# A nanobody against a Streptomyces umbrinus winged helix-turn-helix domain-containing protein

Target sequence: MGQGRAAVLQALEDGGTTSEAARRAGVTSATVSEHVRILREAGLTASVRDRNTMLHVPTPLGLSLLTANRSGEVRRRGTESEEAVVC

Starting nanobody, numbered sequentially along its chain: QVQLQESGGGLVQAGGSLRLSCAASGGTSSPLAMAWFRQAPGKAREFAAGIIIVIGHTDYEDSVKGRFTISRDNAKNTMYLQMNSLKPEDTAVYYCAAVNLRLGFDWGSEYDYSYWGKGTQVTVSS

Backbone model:
Amino acid sequence: MGQGRAAVLQALEDGGTTSEAARRAGVTSATVSEHVRILREAGLTASVRDRNTMLHVPTPLGLSLLTANRSGEVRRRGTESEEAVVC
Amino acid sequence: QVQLQESGGGLVQAGGSLRLSCAASGGTSSPLAMAWFRQAPGKAREFAAGIIIVIGHTDYEDSVKGRFTISRDNAKNTMYLQMNSLKPEDTAVYYCAAVNLRLGFDWGSEYDYSYWGKGTQVTVSS
């Protein structure tokens, strides 16, 4: 996954509109729209329409990827860490 | 096959409270979203409250906002609807619904939900 696409997925950890994700990830709304389409096609995000608003959210798979990256970067605990990632 | 089972409905006086539960079973893991729909006599079934499971985001129909609270217990795969300050207009069959694999859906459209409970009657008397 490209760096920009990973940043957009991270920006959507708690959900957001295209504009909100763009601000969080430090990219344009057009860039977010492109990455969200790809992330959705990969099954990592979903889009929920509420009237005139589209909210992008991680799927359980997308959240698992975010959690696995966080677990690998947090810090060592105990002698044998277990990876949170599932393939 | 996911099964949804509602409980907690009944008869209550106006101003009272009820708590509905919707338990999900049948081996599927997390649905993407769950919602309560309600159908009053002679009316279409309409969205009342919903929750996006992964992030805990909630939304409500305007007429119930501030009185109803949706919540979840992910460990038990159970969604709740706390209904306070009930009014006769809240009388309806309440249905639990879930979206599992659809990656684009309209929150308020019943046709976008894949799984449905059988409904539980809530009757609010004057």

All structures and binding effects described here are predicted by computation, and none has been measured in the laboratory.

## Step 1: G104E

G104E, in the nanobody's CDR3, gives a predicted gain in binding. Gly104 only grazes the target's Ser47, whereas Glu104 lies against the target's helical Arg40 and forms a salt bridge with it. The benefit may come from the charge pairing or simply from having a side chain to pack there. Glu104 enters the baseline, the best design so far.

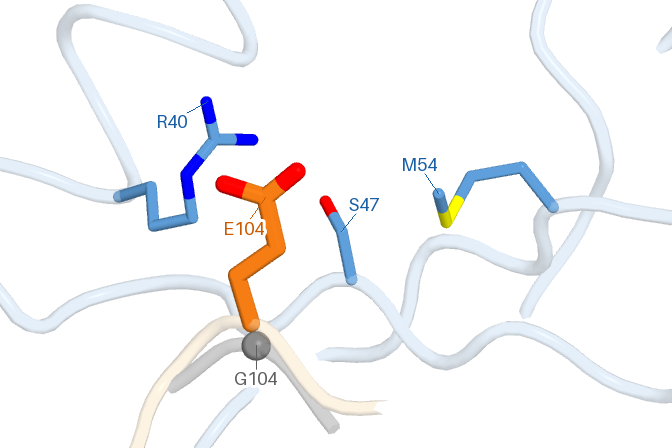
G104E near target Arg40, Ser47 and Met54, with the old side chain gray, the new one orange and target residues blue. These views use one predicted model apiece and draw its polar contacts as dashes; some don't hold up in repeat predictions, and the text doesn't count them.

## Step 2: I55H + W107H

I55H + W107H is predicted to impair binding severely. In CDR2, Ile55 rests on target Asp14, Val57 and Pro58, while His55 reaches only Gly15. In CDR3, His107 retains the tryptophan's contact with target Val48 and backbone bond to Arg49, but leaves Asp50. Polar rings may cover this surface less well, though neither is tested alone. The baseline stands.

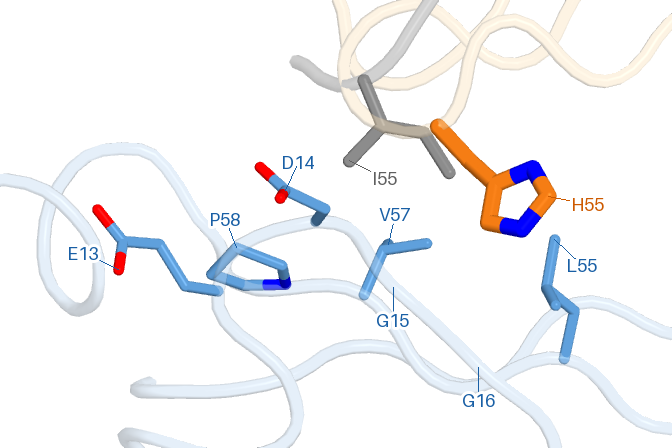
I55H with target Asp14, Gly15, Val57 and Pro58.

## Step 3: L32I + F105S

A large predicted loss follows L32I + F105S. In CDR1, Ile32 keeps the leucine's contact with target Thr59 and adds Ala46. In CDR3, Ser105 preserves the backbone hydrogen bonds to the target strand at Ser47 and Arg49, but lacks the ring that covers Val48. That missing nonpolar contact is a plausible cause, and the pair is dropped.

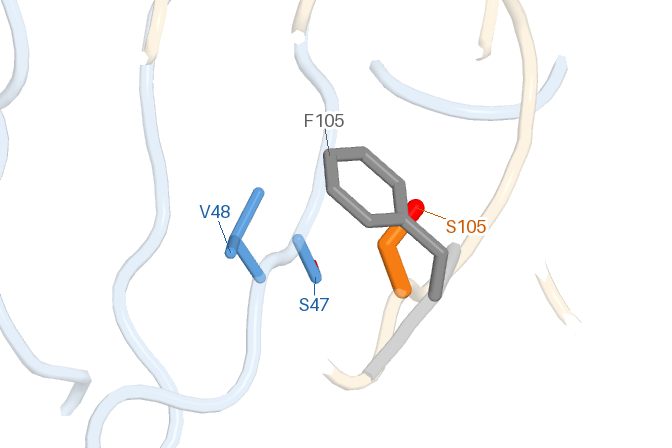
F105S beside target Ser47 and Val48.

## Step 4: E104V + G108H

With E104V + G108H, predicted affinity is higher. Val104 gives up the salt bridge but still packs against target Arg40, whose long aliphatic stem can suit a nonpolar neighbor. Further along CDR3, His108 meets target Asp50 and Arg51, where glycine has no lasting contact. This wider reach may outweigh the lost charge pair. Both replacements are carried forward.

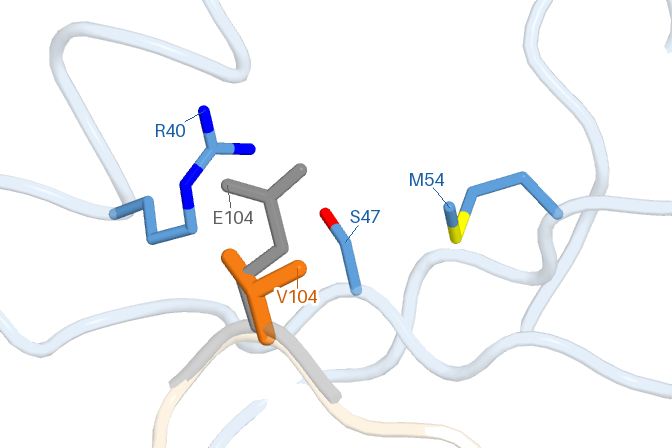
E104V with target Arg40, Ser47 and Met54.

## Step 5: S30R

S30R leaves predicted binding essentially unchanged. Ser30 of CDR1 brushes the target's Pro60, and the much longer arginine merely brushes Pro60 and Leu63. The position appears peripheral, and the baseline keeps serine.

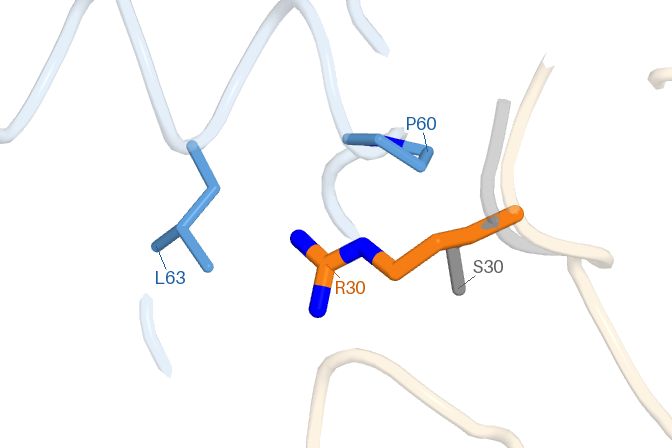
S30R near target Pro60 and Leu63.

## Step 6: I52F + I55F

The I52F + I55F variant is far less likely to bind, by the model. Both CDR2 rings find partners: Phe52 keeps the isoleucine's contacts with target Val48 and Val57, and Phe55 holds Asp14 and Val57 while trading Gly15 for Pro58. However, the nanobody's Val54 loses target Pro58, and its Trp107 loses a hydrogen bond to Asp50. The added bulk may disturb the surrounding fit. Both isoleucines stay.

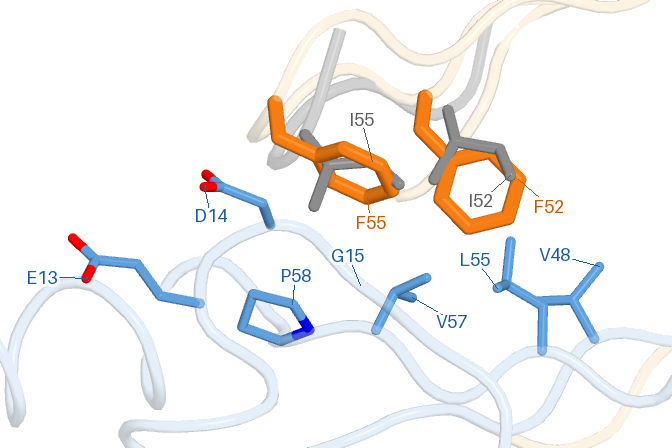
I52F + I55F against target Asp14, Gly15, Val48, Val57 and Pro58.

## Step 7: L103M + F105L

Predicted affinity is much lower with L103M + F105L. Leu103 of CDR3 packs against target Arg40 and Ala46 and makes a backbone bond to Ser47. Met103 touches Arg40, Ser47 and Met54 but lacks that bond. Leu105 only skims target Arg49, without the phenylalanine's backbone bonds or Val48 contact. CDR3 seems to peel away from the target strand, and the pair is discarded.

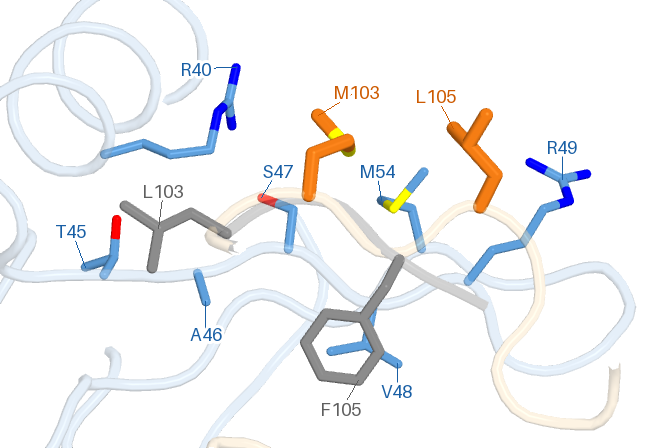
L103M + F105L along target Arg40, Ala46, Ser47, Val48 and Arg49.

## Step 8: I52P + I55V

I52P + I55V brings a predicted loss. Pro52 keeps target Val57 but releases Val48, and the shorter Val55 has no persistent contact in place of Asp14, Gly15 and Val57. The nanobody shifts on the target, and its Val54 leaves Pro60 and Leu63. Reduced reach or proline's backbone constraint could be responsible. Neither replacement is kept.

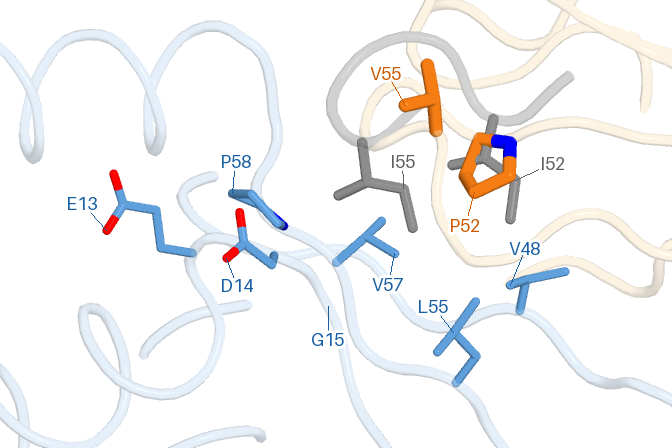
I52P + I55V with target Asp14, Gly15, Val48 and Val57.

## Step 9: F105S

On its own, F105S is predicted to impair binding. Ser105 sits only loosely by target Arg49, lacking both the Val48 contact and the backbone bonds, and the nanobody's Leu103 also loses its bond to Ser47. The phenyl ring may therefore help hold CDR3 against the strand, besides burying nonpolar surface. Phe105 remains.

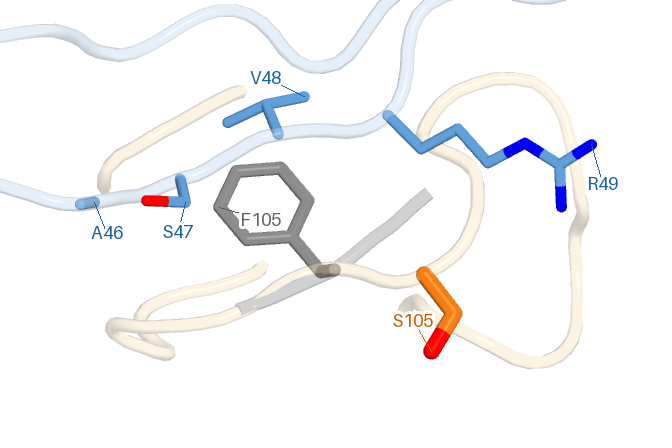
F105S beside the target strand from Ala46 to Arg49.

## Step 10: I55L + L103W

By the model, I55L + L103W makes the nanobody less likely to bind. Leu55 stays on target Asp14 and Val57, exchanging Gly15 for Pro58. Trp103 makes only glancing contact with target Arg40, Ala46 and Ser47, losing the leucine's packing and backbone bond. An indole may be too large here, although the two effects cannot be separated. The baseline holds.

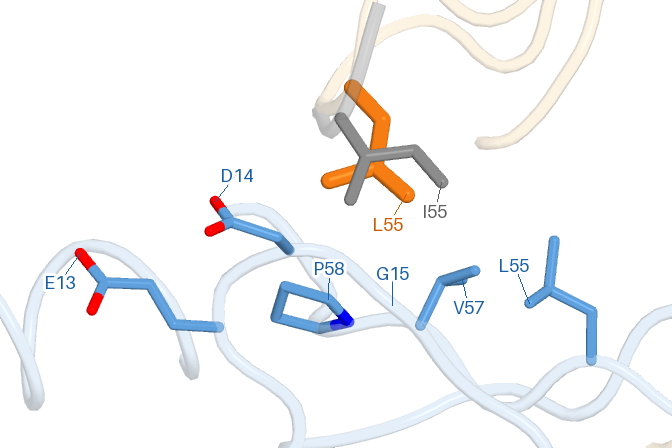
I55L with target Asp14, Gly15, Val57 and Pro58.

## Step 11: L103P + F105T

The result of L103P + F105T is a predicted loss. The backbone bonds from both positions to the target strand survive, but Pro103 loses target Ala46 while keeping Arg40, and Thr105 loses Val48. Backbone pairing apparently needs support from side-chain packing. The pair is set aside.

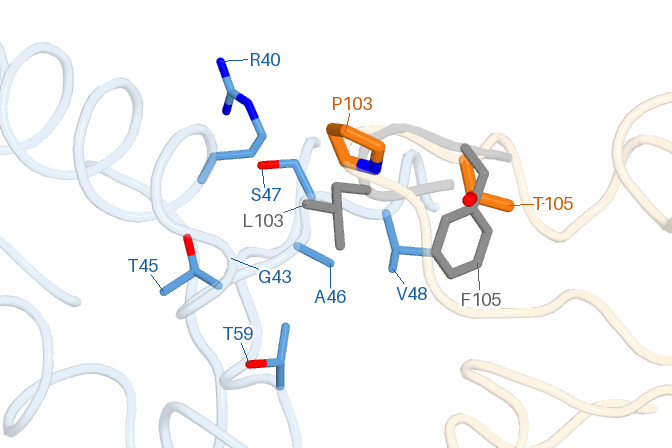
L103P + F105T near target Arg40, Ala46, Ser47 and Val48.

## Step 12: W107D

Predicted affinity is about the same with W107D. Like the tryptophan, Asp107 touches target Val48 and Asp50 and bonds to the Arg49 backbone, but it exchanges a hydrogen bond to Asp50 for a like-charge encounter. New hydrogen bonds from the nanobody's His57 to Asp50 and Tyr60 to Arg51 may compensate. The indole seems dispensable, though the baseline retains it.

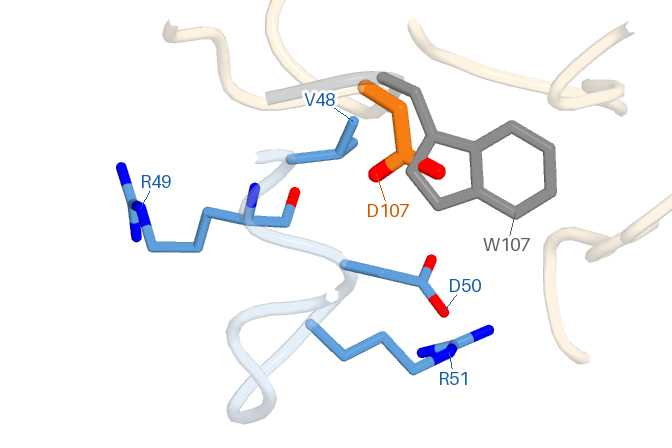
W107D with target Val48, Arg49, Asp50 and Arg51.

## Step 13: S30D + L103R

S30D + L103R makes no clear difference to predicted binding. Asp30, like serine, just grazes target Pro60. Arg103 gives up target Ala46 but keeps the backbone bond to Ser47 and the packing against Arg40, despite sharing its charge. These retained contacts may be the ones that matter. Neither replacement is adopted.

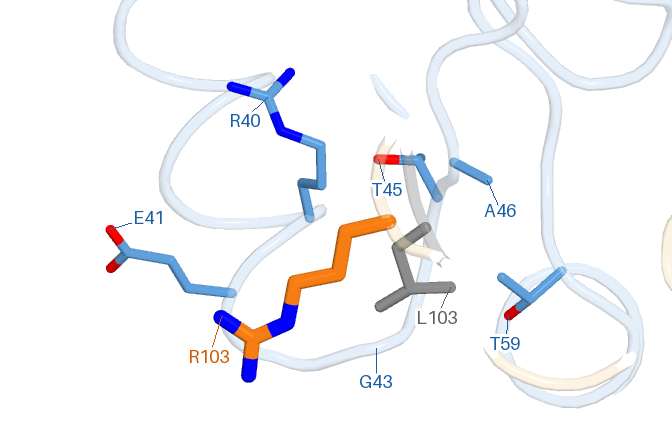
L103R near target Arg40 and Ala46.

## Step 14: I52L + W107L

I52L + W107L is predicted to improve binding. Leu52 keeps target Val48 but releases Val57. Leu107 keeps the Arg49 backbone bond and Asp50 packing, while losing Val48 and the hydrogen bond to Asp50. Nearby, the nanobody's Val54 gains target Thr59, and its His57 bonds to Asp50 and packs against Leu55. The gain may reflect better seating of CDR2, but cannot be assigned to either leucine. Both join the baseline.

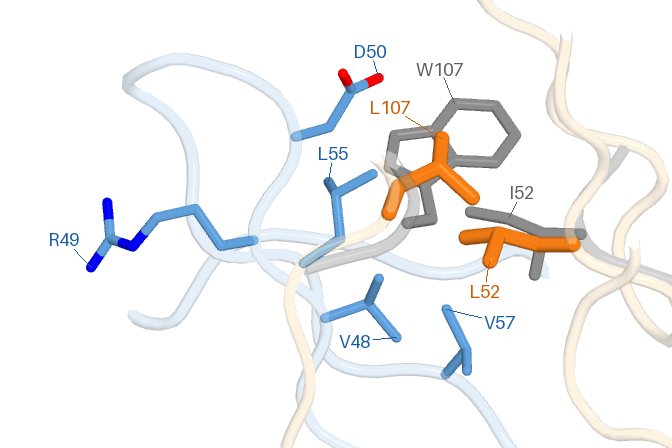
I52L + W107L with target Val48, Arg49, Asp50 and Val57.

## Step 15: F105L + D106E

F105L + D106E yields lower predicted affinity. Leu105 reproduces the phenylalanine's backbone bonds and contact with target Val48, and Glu106 lies against Arg49 as the aspartate does. These contacts do not explain the loss, although the nanobody's Leu103 slips off target Ala46, and its Leu32 and Val54 leave Thr59. The baseline is unchanged.

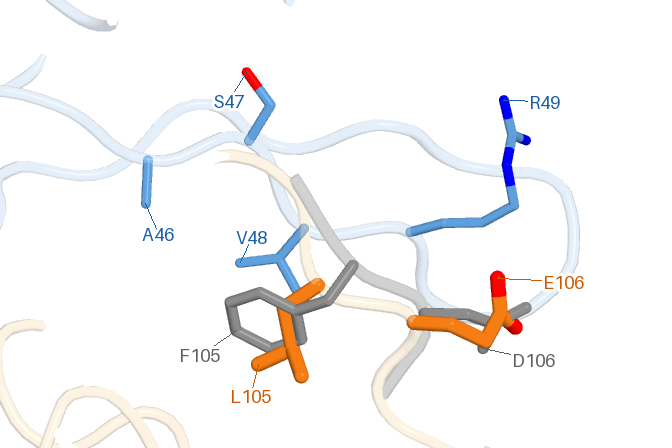
F105L + D106E along target Ala46, Ser47, Val48 and Arg49.

## Step 16: L103P

Taken alone, L103P is neutral for predicted binding. Pro103 retains target Arg40 and the Ser47 backbone bond, and the nanobody's Leu32 takes over the contact with Ala46. This points to Thr105 as the likelier liability in step 11, although the baseline has since changed. Leu103 stays.

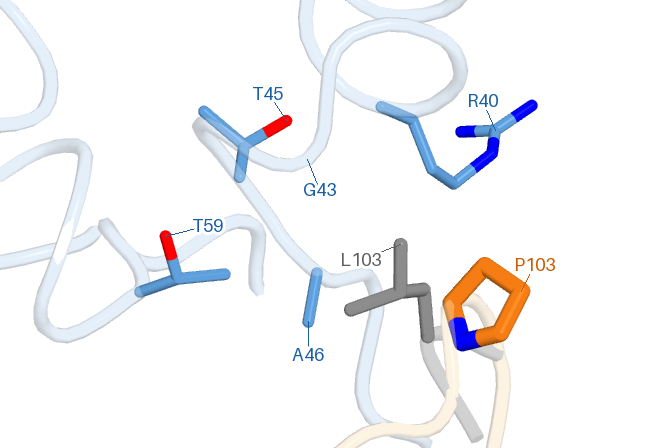
L103P near target Arg40, Ala46 and Thr59.

## Step 17: V104E

V104E produces neither a predicted gain nor a loss. Glu104 restores the salt bridge to target Arg40, yet does no better than valine packing there, perhaps because burying a charge costs hydration. This also suggests that His108 supplies the gain in step 4, though the background differs. Val104 is retained.

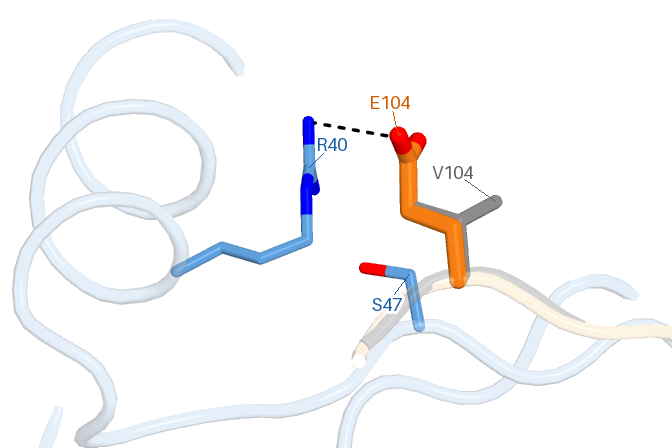
V104E beside target Arg40 and Ser47.

## Step 18: D106E

With D106E alone, predicted affinity holds level. Either acid packs against target Arg49, and the nanobody's His108 loses its packing on Asp50 without evident cost. The loss in step 15 therefore probably stems from Leu105. Asp106 stays.

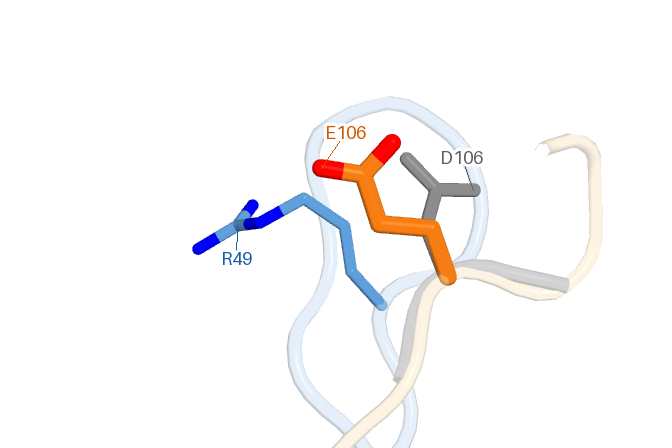
D106E beside target Arg49.

## The resulting design

The best design is the baseline set in step 14, carrying I52L + G104V + W107L + G108H. Its interface is modelled with confidence, and it is far more likely to bind than the starting nanobody, by the model.

Final sequence: QVQLQESGGGLVQAGGSLRLSCAASGGTSSPLAMAWFRQAPGKAREFAAGILIVIGHTDYEDSVKGRFTISRDNAKNTMYLQMNSLKPEDTAVYYCAAVNLRLVFDLHSEYDYSYWGKGTQVTVSS

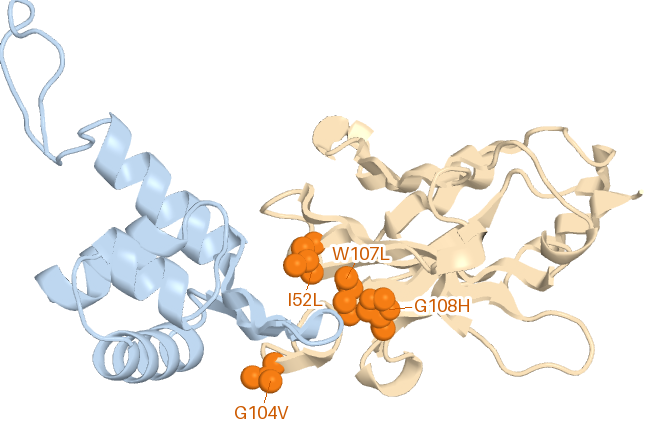
The whole final complex, with the target pale blue, the nanobody pale orange and side chains that differ from the start as orange spheres.

## What this target wants from a binder

The predictions favor a CDR3 that pairs with the target strand at Ser47 and Arg49 through the backbones of nanobody positions 103, 105 and 107. Phe105, covering target Val48, is the clearest side-chain preference: every variant with serine, threonine or leucine there is predicted to bind less well.

Beside target Arg40, valine and glutamate serve equally at nanobody position 104, so packing seems to matter more than charge. Position 103 accepts leucine, proline or arginine, while the methionine and tryptophan variants lose the Ser47 bond and fare worse, each alongside another replacement. Position 106 takes either acid, 107 does not need an aromatic ring, and histidine at 108 extends the interface to target Asp50 and Arg51.

In CDR2, the model favors medium-sized aliphatic side chains: Leu52 on target Val48, Val54 on the stretch from Pro58 to Leu63, and Ile55 on Asp14, Gly15 and Val57. The nanobody's His57 and framework Asp62 add polar contacts to target Asp50 and Arg51 respectively, while position 30 offers little. The predictions argue against giving up Phe105, loosening the strand pairing, or putting aromatic, polar or shorter side chains in place of Ile55, though that last caution rests only on paired replacements.